# Side-chain changes in a minibinder against a ClpX-type ZB domain-containing protein

The target is a ClpX-type ZB domain-containing protein from Campylobacterales.

Target sequence: MKSGDIYICNICSLKSSDDENAVFIKAHKNGETVHICTSCMPSVIHGSGMVVKSNSEIEEELQDAAN

Starting binder: SNGYASEEEIFKIAATLFVKLIRRLEKIGDPKKAKKANDKIVDDLVAKAAKRIPKKKLARIKKVLLAIGKEYIKDPKPKPAGLEFLVLPEDDDS

A model of the two together, with the target as the first chain:
Amino acid sequence: MKSGDIYICNICSLKSSDDENAVFIKAHKNGETVHICTSCMPSVIHGSGMVVKSNSEIEEELQDAAN
Amino acid sequence: SNGYASEEEIFKIAATLFVKLIRRLEKIGDPKKAKKANDKIVDDLVAKAAKRIPKKKLARIKKVLLAIGKEYIKDPKPKPAGLEFLVLPEDDDS
């Protein structure tokens, strides 16, 4: 997910603001643009146990963490 | 040019490298040959991107490409989850 200038992984919720060397892969899933950090890409290839959160789920997690 | 691609362009380049790696390993087919070729394919792909990506990000991409190749060869699926959803740049080096 892209939020302003920050990228957030739709698998593990890693923020680009927390890892300056993180690389995010743009993907399109369920009619929306999502992003996957490179640390999660091996799991994407494997396919087992992978959960791609929606942008709404990521936003909910950010709101809960802020509280 | 300034030497490095923008952050958005770096992400597009990385997506292209991942897809190219999987396609090359798929064309080889044989796991023993693919395992032997993986390091060289990754080195070739990274070398083409080296001018455009800062060294620390490039090292992160290389580490992940090596890991992706190993996982694909270990359990090659006809449609790796997530790869069919990747958004690729239009410019292709075919």

Nothing here is measured: all structures and effects on binding are computed predictions.

## p.Arg60Ser

The p.Arg60Ser variant is predicted to bind the target worse than the starting design. Arg60, on the binder's third helix, forms a salt bridge with target Asp19 and rests against Asn21. Serine is short and uncharged, and the model cannot place it reliably. Losing the charge pair is the likely cost, and the starting design remains the incumbent.

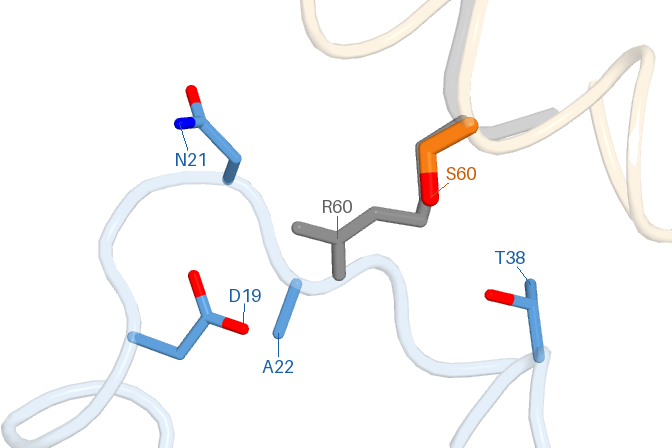
p.Arg60Ser, with the old side chain in gray, the new one in orange, and target Asp19, Asn21, Ala22 and Thr38 in blue. Only one of the repeated predictions is pictured each time, with dashes for its possible hydrogen bonds; the text goes by what most predictions agree on, which may be fewer bonds.

## p.Ile68Thr

Bearing p.Ile68Thr, the binder is expected to bind more strongly. Ile68, further along helix 3, lies against Met41, Pro42 and Ile45 of the target's helix. Threonine keeps only Ile45, while binder Glu71 picks up Pro42. Shedding hydrophobic contacts does not readily explain a gain, though a smaller branched side chain may let the helices settle together better. This variant becomes the incumbent.

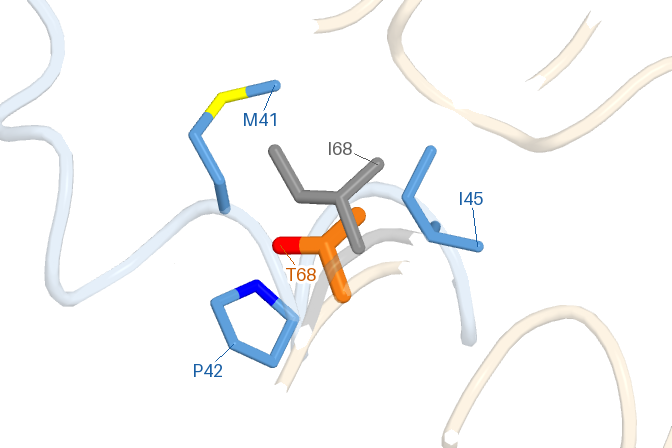
p.Ile68Thr beside target Met41, Pro42 and Ile45.

## p.Thr68Ala + p.Ala81Gly

Once p.Thr68Ala + p.Ala81Gly is introduced, modelled binding is looser. Ala68 meets target Pro42 instead of Ile45. In the binder's C-terminal loop, Gly81 gives up alanine's faint contacts with target Val44, Ile45 and Gly47, although binder Lys79, Phe85 and Leu86 find new ones. Alanine may be too small at 68, or glycine may make the loop too flexible; the pair cannot tell us which. Neither change is kept.

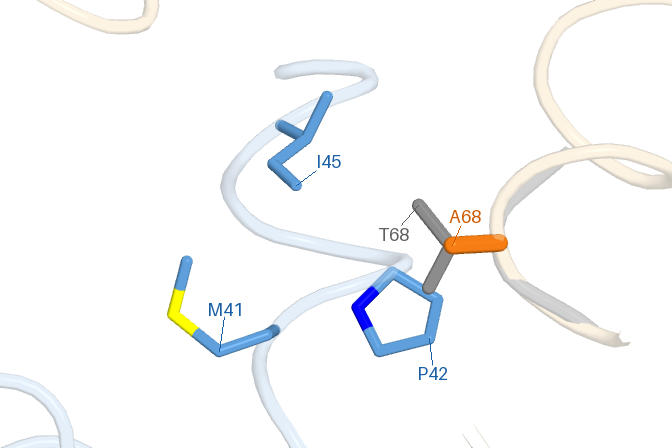
p.Thr68Ala with target Met41, Pro42 and Ile45.

## p.Phe11Tyr + p.Ala81Met

The p.Phe11Tyr + p.Ala81Met variant is predicted to bind about as well as the incumbent. On binder helix 1, Tyr11 covers target Tyr7, Val23 and Phe24 just as phenylalanine does, so its hydroxyl appears to add little. Met81 exchanges alanine's glancing contacts for a firmer one with target Gly47. The incumbent stays.

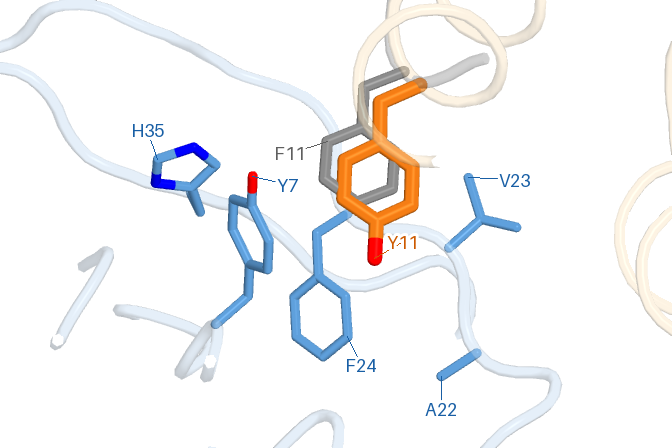
p.Phe11Tyr among target Tyr7, Val23, Phe24 and His35.

## p.Lys57Trp

With p.Lys57Trp, the binder is computed to bind far less strongly. Lys57, on helix 3, hydrogen-bonds to the backbone of target Glu20 and Ala22 and lies along Asn21 and Val23. Tryptophan keeps the packing but neither bond. Binder Ala15 also loses target Ile25, and binder Lys56 loses Asn21. These wider losses suggest that the bulky ring disturbs how both helices sit, and removing a positive charge near an acidic loop may add to the cost. The change is dropped.

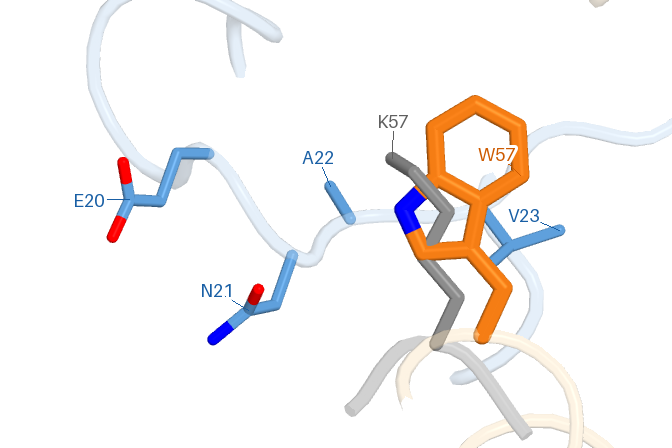
p.Lys57Trp against target Glu20, Asn21, Ala22 and Val23.

## p.Glu71Thr

With p.Glu71Thr in place, the binder is expected to bind as before. Glu71, on helix 3, touches target Pro42, whereas threonine touches His46, which also gains a hydrogen bond from binder Asp75. One set of contacts on the target's helix seems to offset the other, and the incumbent keeps Glu71.

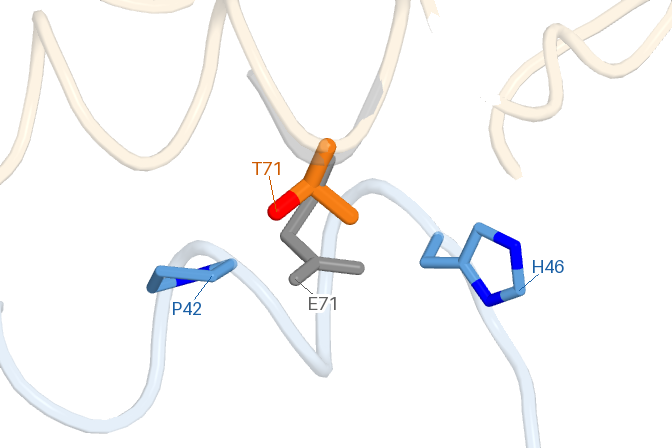
p.Glu71Thr near target Pro42 and His46.

## p.Phe11Gln + p.Phe18Ile

The p.Phe11Gln + p.Phe18Ile variant binds about equally in the prediction. Both changes remove rings from helix 1. Gln11 holds target Tyr7 and Phe24 but releases Val23, while Ile18 holds Met41 but releases Ile25 and Thr38. Binder Glu8 loses its bonds to target Lys2 and Tyr7, and binder Lys57 its bond to Glu20. Only a contact between binder Ala14 and target Ile25 is gained, so the contacts leave the even result unexplained. The incumbent stands.

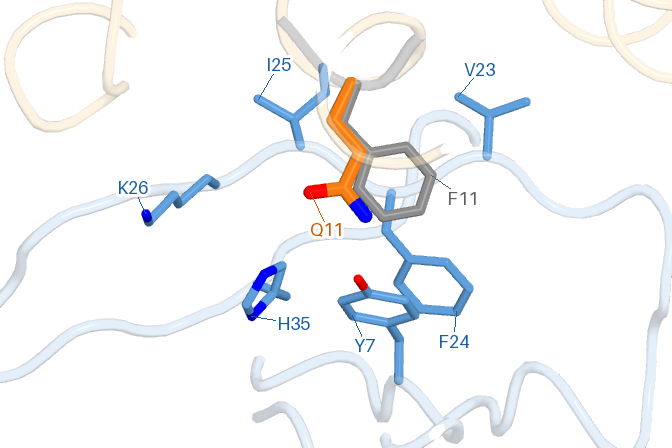
p.Phe11Gln with target Tyr7, Val23, Phe24 and their neighbours.

## p.Lys56Leu

Bearing p.Lys56Leu, the binder has unchanged predicted strength. Lysine and leucine at this helix 3 position both lean on target Asn21. The contact probably relies on the hydrocarbon part of the side chain, with little need for the charge. Lys56 is retained.

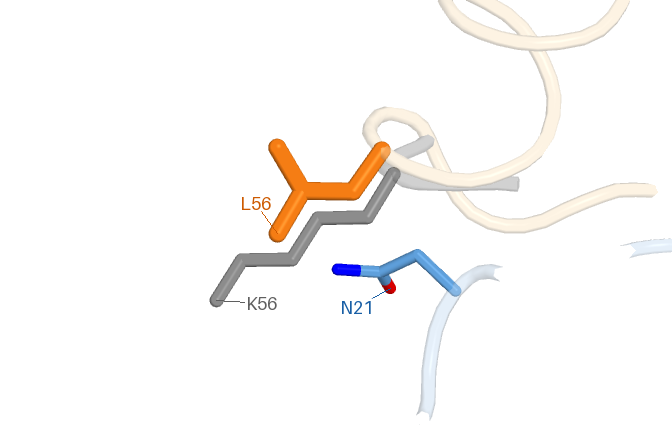
p.Lys56Leu next to target Asn21.

## p.Tyr72Phe

Once p.Tyr72Phe is made, the binder is modelled to bind as before. Either ring, projecting from helix 3, sits against target Ile45. An aliphatic partner offers no hydrogen bond, which may be why the hydroxyl is dispensable. The change is not carried forward.

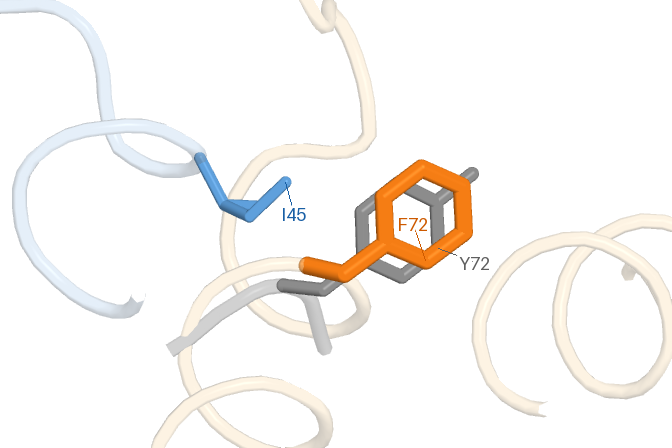
p.Tyr72Phe beside target Ile45.

## p.Arg60Lys

The p.Arg60Lys variant is predicted to match the incumbent. Lysine preserves both the salt bridge to target Asp19 and the contact with Asn21. Set beside the serine result, this suggests that the position needs a long, positively charged side chain, and that either basic residue will serve. Arg60 stays.

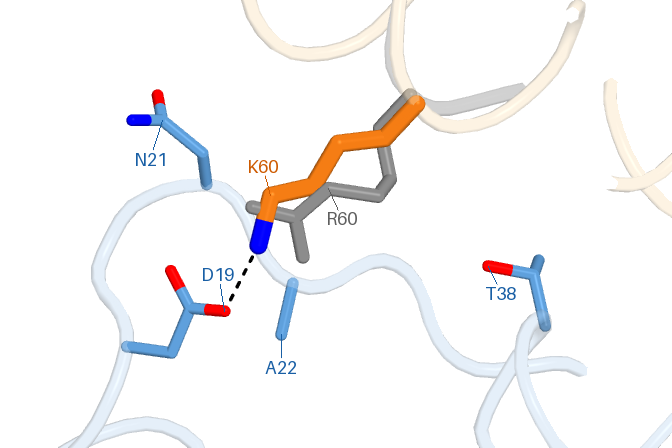
p.Arg60Lys with target Asp19, Asn21, Ala22 and Thr38.

## p.Phe11Val

Carrying p.Phe11Val, the binder binds with much the same computed strength. Valine keeps target Tyr7 and Phe24 and trades Val23 for Ile25 and Lys26. Binder Glu7 and Glu8 let go of target Tyr7, while binder Phe85 reaches target Lys29. Position 11 apparently does not require an aromatic ring. The incumbent is unchanged.

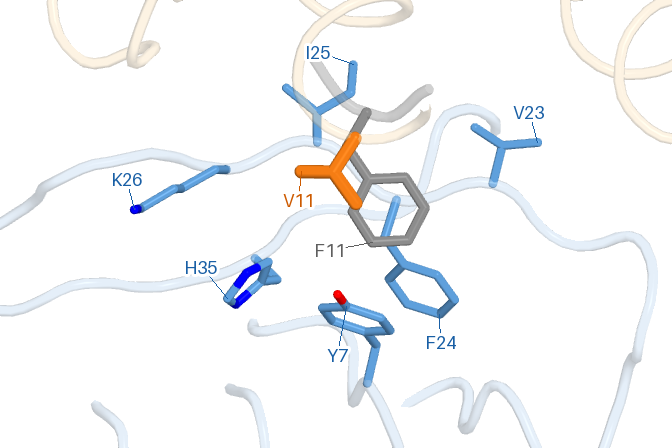
p.Phe11Val among target Tyr7, Val23, Phe24, Ile25 and Lys26.

## p.Leu86Glu

With p.Leu86Glu in place, the binder is predicted to bind more tightly. Leu86, in the C-terminal loop, rests on target Ile25. Glutamate instead lies along target Lys26 and His28, forming a salt bridge and a backbone-to-backbone hydrogen bond with the former and a hydrogen bond with the latter.

The loop rearranges around it: the backbone bond to target His28 passes from binder Phe85 to Glu84, and binder Leu83 moves from target Ile45 to Lys29. On helix 1, Phe11 gains target His35 and Glu8 loses its salt bridge to target Lys2. The gain plausibly comes from pairing with the target's strand while matching its positive charge. This variant becomes the incumbent.

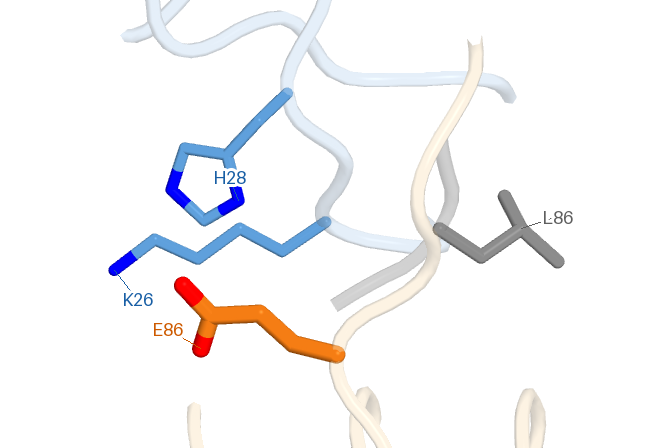
p.Leu86Glu with target Lys26 and His28, the old binder superimposed on the new pose.

## p.Glu71Ala

The p.Glu71Ala variant is expected to bind about equally. In the new incumbent, Glu71 lies against target His46 and shares a hydrogen bond with it that involves the backbone. Alanine only grazes Pro42 and His46. As with threonine earlier, replacing the glutamate makes little difference, a reminder that a visible contact need not contribute much. Glu71 remains.

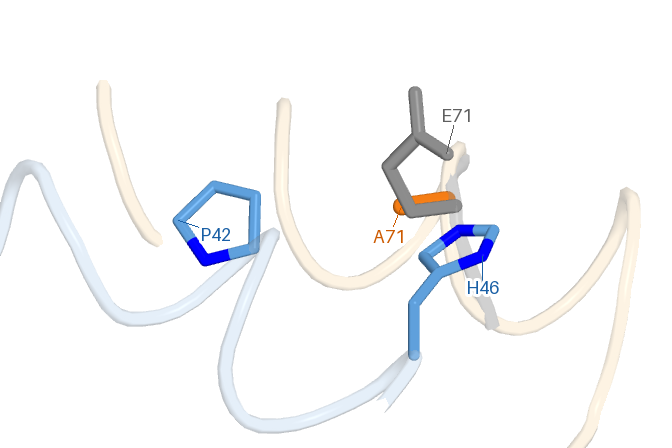
p.Glu71Ala near target Pro42 and His46.

## p.Phe11Gln + p.Val64Gly

Bearing p.Phe11Gln + p.Val64Gly, the binder is modelled to bind more strongly. Gln11 keeps target Tyr7 and Phe24 but loses His35. On helix 3, Val64 sits against target Thr38, Ser39 and Pro42, whereas glycine just brushes Thr38 and Pro42. Binder Phe85 gains target Val44, and binder Lys57 loses its hydrogen bonds to the target backbone, so those bonds appear not to be essential.

The contacts, mostly losses, do not explain the improvement. Removing valine might let helix 3 fit more comfortably, but neither change is tested alone, so the credit belongs to the pair. Both enter the incumbent.

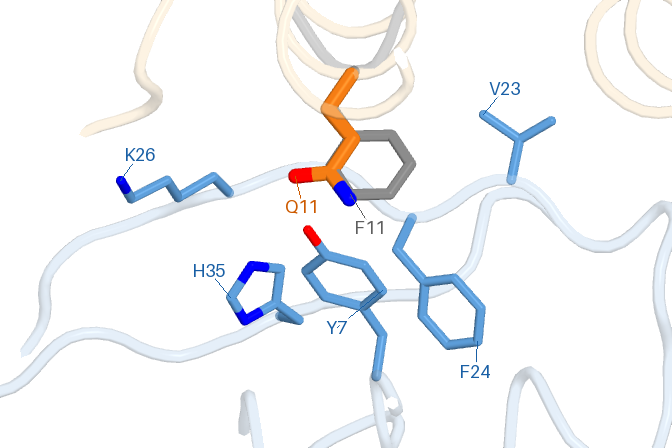
p.Phe11Gln with target Tyr7, Phe24, His35 and nearby residues.

## p.Lys56Gln

Once p.Lys56Gln is introduced, predicted binding is as before. Glutamine touches target Asn21, as lysine and leucine do. Binder Gln11 and Arg60 gain hydrogen bonds with target His35 and Thr38 respectively, while binder Leu83 leaves target Lys29. Position 56 again looks tolerant, and the incumbent keeps its lysine.

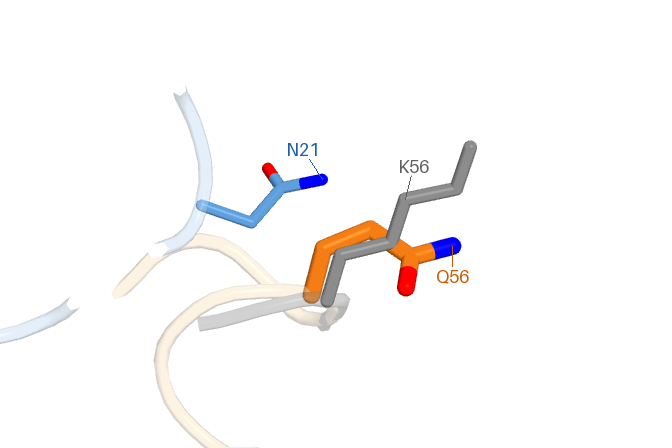
p.Lys56Gln next to target Asn21.

## p.Val19Met

The p.Val19Met variant is computed to bind about as well as the incumbent. Val19, on helix 1, has no lasting contact with the target, and the longer methionine only just reaches target Met41. The position seems too peripheral for the extra length to matter, and the change is set aside.

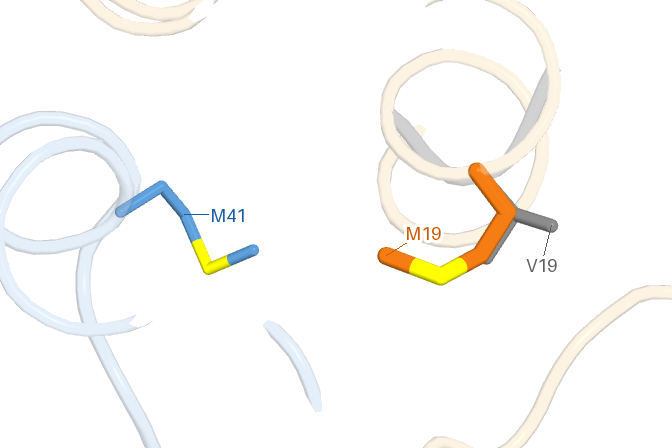
p.Val19Met near target Met41.

## p.Gln11Glu

With p.Gln11Glu, the binder is expected to bind less strongly. Glutamate keeps target Tyr7 and Phe24 and even hydrogen-bonds to Tyr7, while binder Lys57 regains its bond to target Glu20. However, binder Glu7 loses target Tyr7, and binder Phe85 loses Val44. Glutamate and glutamine are nearly the same shape, so charge is the likely cause: an acid may be costly to shield from water here, especially beside binder Glu7 and Glu8. Gln11 stays.

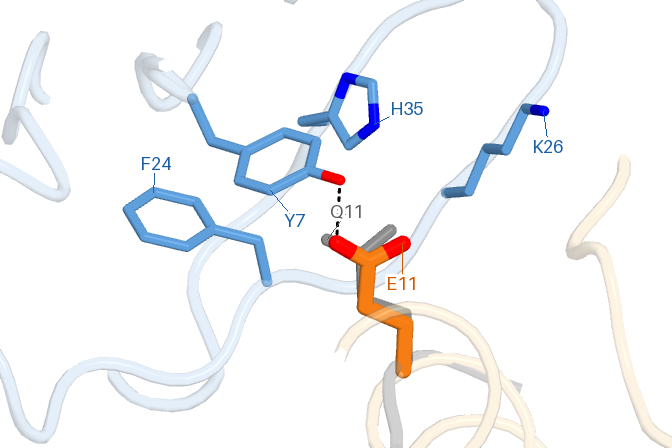
p.Gln11Glu among target Tyr7, Phe24, Lys26 and His35.

## p.Phe18Ile + p.Ala81Pro

With p.Phe18Ile + p.Ala81Pro in place, the binder is predicted to bind more loosely. Ile18 again keeps target Met41 and loses Ile25 and Thr38. Pro81 lacks alanine's faint contact with target Lys29, which binder Leu83 also loses, while binder Gln11 gains a hydrogen bond to target His35. Proline may constrain the loop unfavorably, or the lost ring may matter more in this background than it does in the earlier pairing. Neither change is kept.

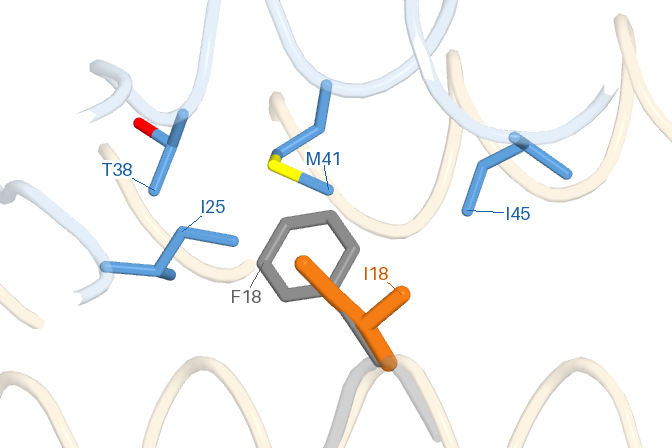
p.Phe18Ile with target Ile25, Thr38, Met41 and Ile45.

## p.Asp75Asn + p.Phe85Trp

The p.Asp75Asn + p.Phe85Trp variant binds about equally in the model. Both positions lie in the loop after helix 3. Asn75 touches target His46 as aspartate does. Trp85 keeps phenylalanine's contacts with target Ile25, Ala27, Met41 and Val44 and adds Ile36, and binder Gln11 gains a hydrogen bond to target His35. This hydrophobic patch seems to have room for a larger ring, but the pair brings no clear benefit and the incumbent stands.

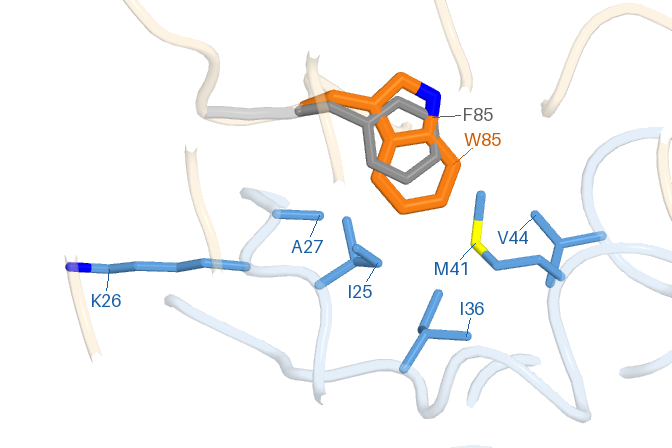
p.Phe85Trp against target Ile25, Ala27, Ile36, Met41 and Val44.

## The final design

The best design carries p.Phe11Gln + p.Val64Gly + p.Ile68Thr + p.Leu86Glu. It is predicted to bind far better than the starting design, and its interface is modelled with confidence.

Final binder: SNGYASEEEIQKIAATLFVKLIRRLEKIGDPKKAKKANDKIVDDLVAKAAKRIPKKKLARIKKGLLATGKEYIKDPKPKPAGLEFEVLPEDDDS

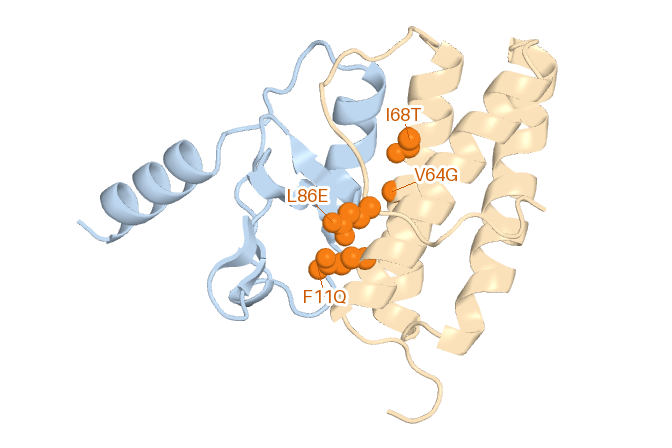
The final complex, with the target in pale blue, the binder in pale orange, and side chains that differ from the start as orange spheres.

## What this target wants from a binder

The predictions favor complementary charge at two sites: arginine or lysine at binder position 60 for target Asp19, and glutamate at 86 for target Lys26 and His28, supported by backbone pairing from binder residues 84 and 86. They also favor keeping binder Lys57 against target Asn21 and Val23.

The favored design covers the hydrophobic surface around target Ile25 and Met41 with binder Phe18 and Phe85. Facing the target's helix, it has threonine at 68 and glycine at 64, the latter supported only together with Gln11. Position 11 accepts varied uncharged side chains against target Tyr7 and Phe24, and positions 19, 56, 71 and 72 are indifferent to the changes tried.

The predictions argue most strongly against tryptophan at 57, and also against serine at 60 and glutamate at 11. Alanine at 68 with glycine at 81, and isoleucine at 18 with proline at 81, are disfavored as pairs.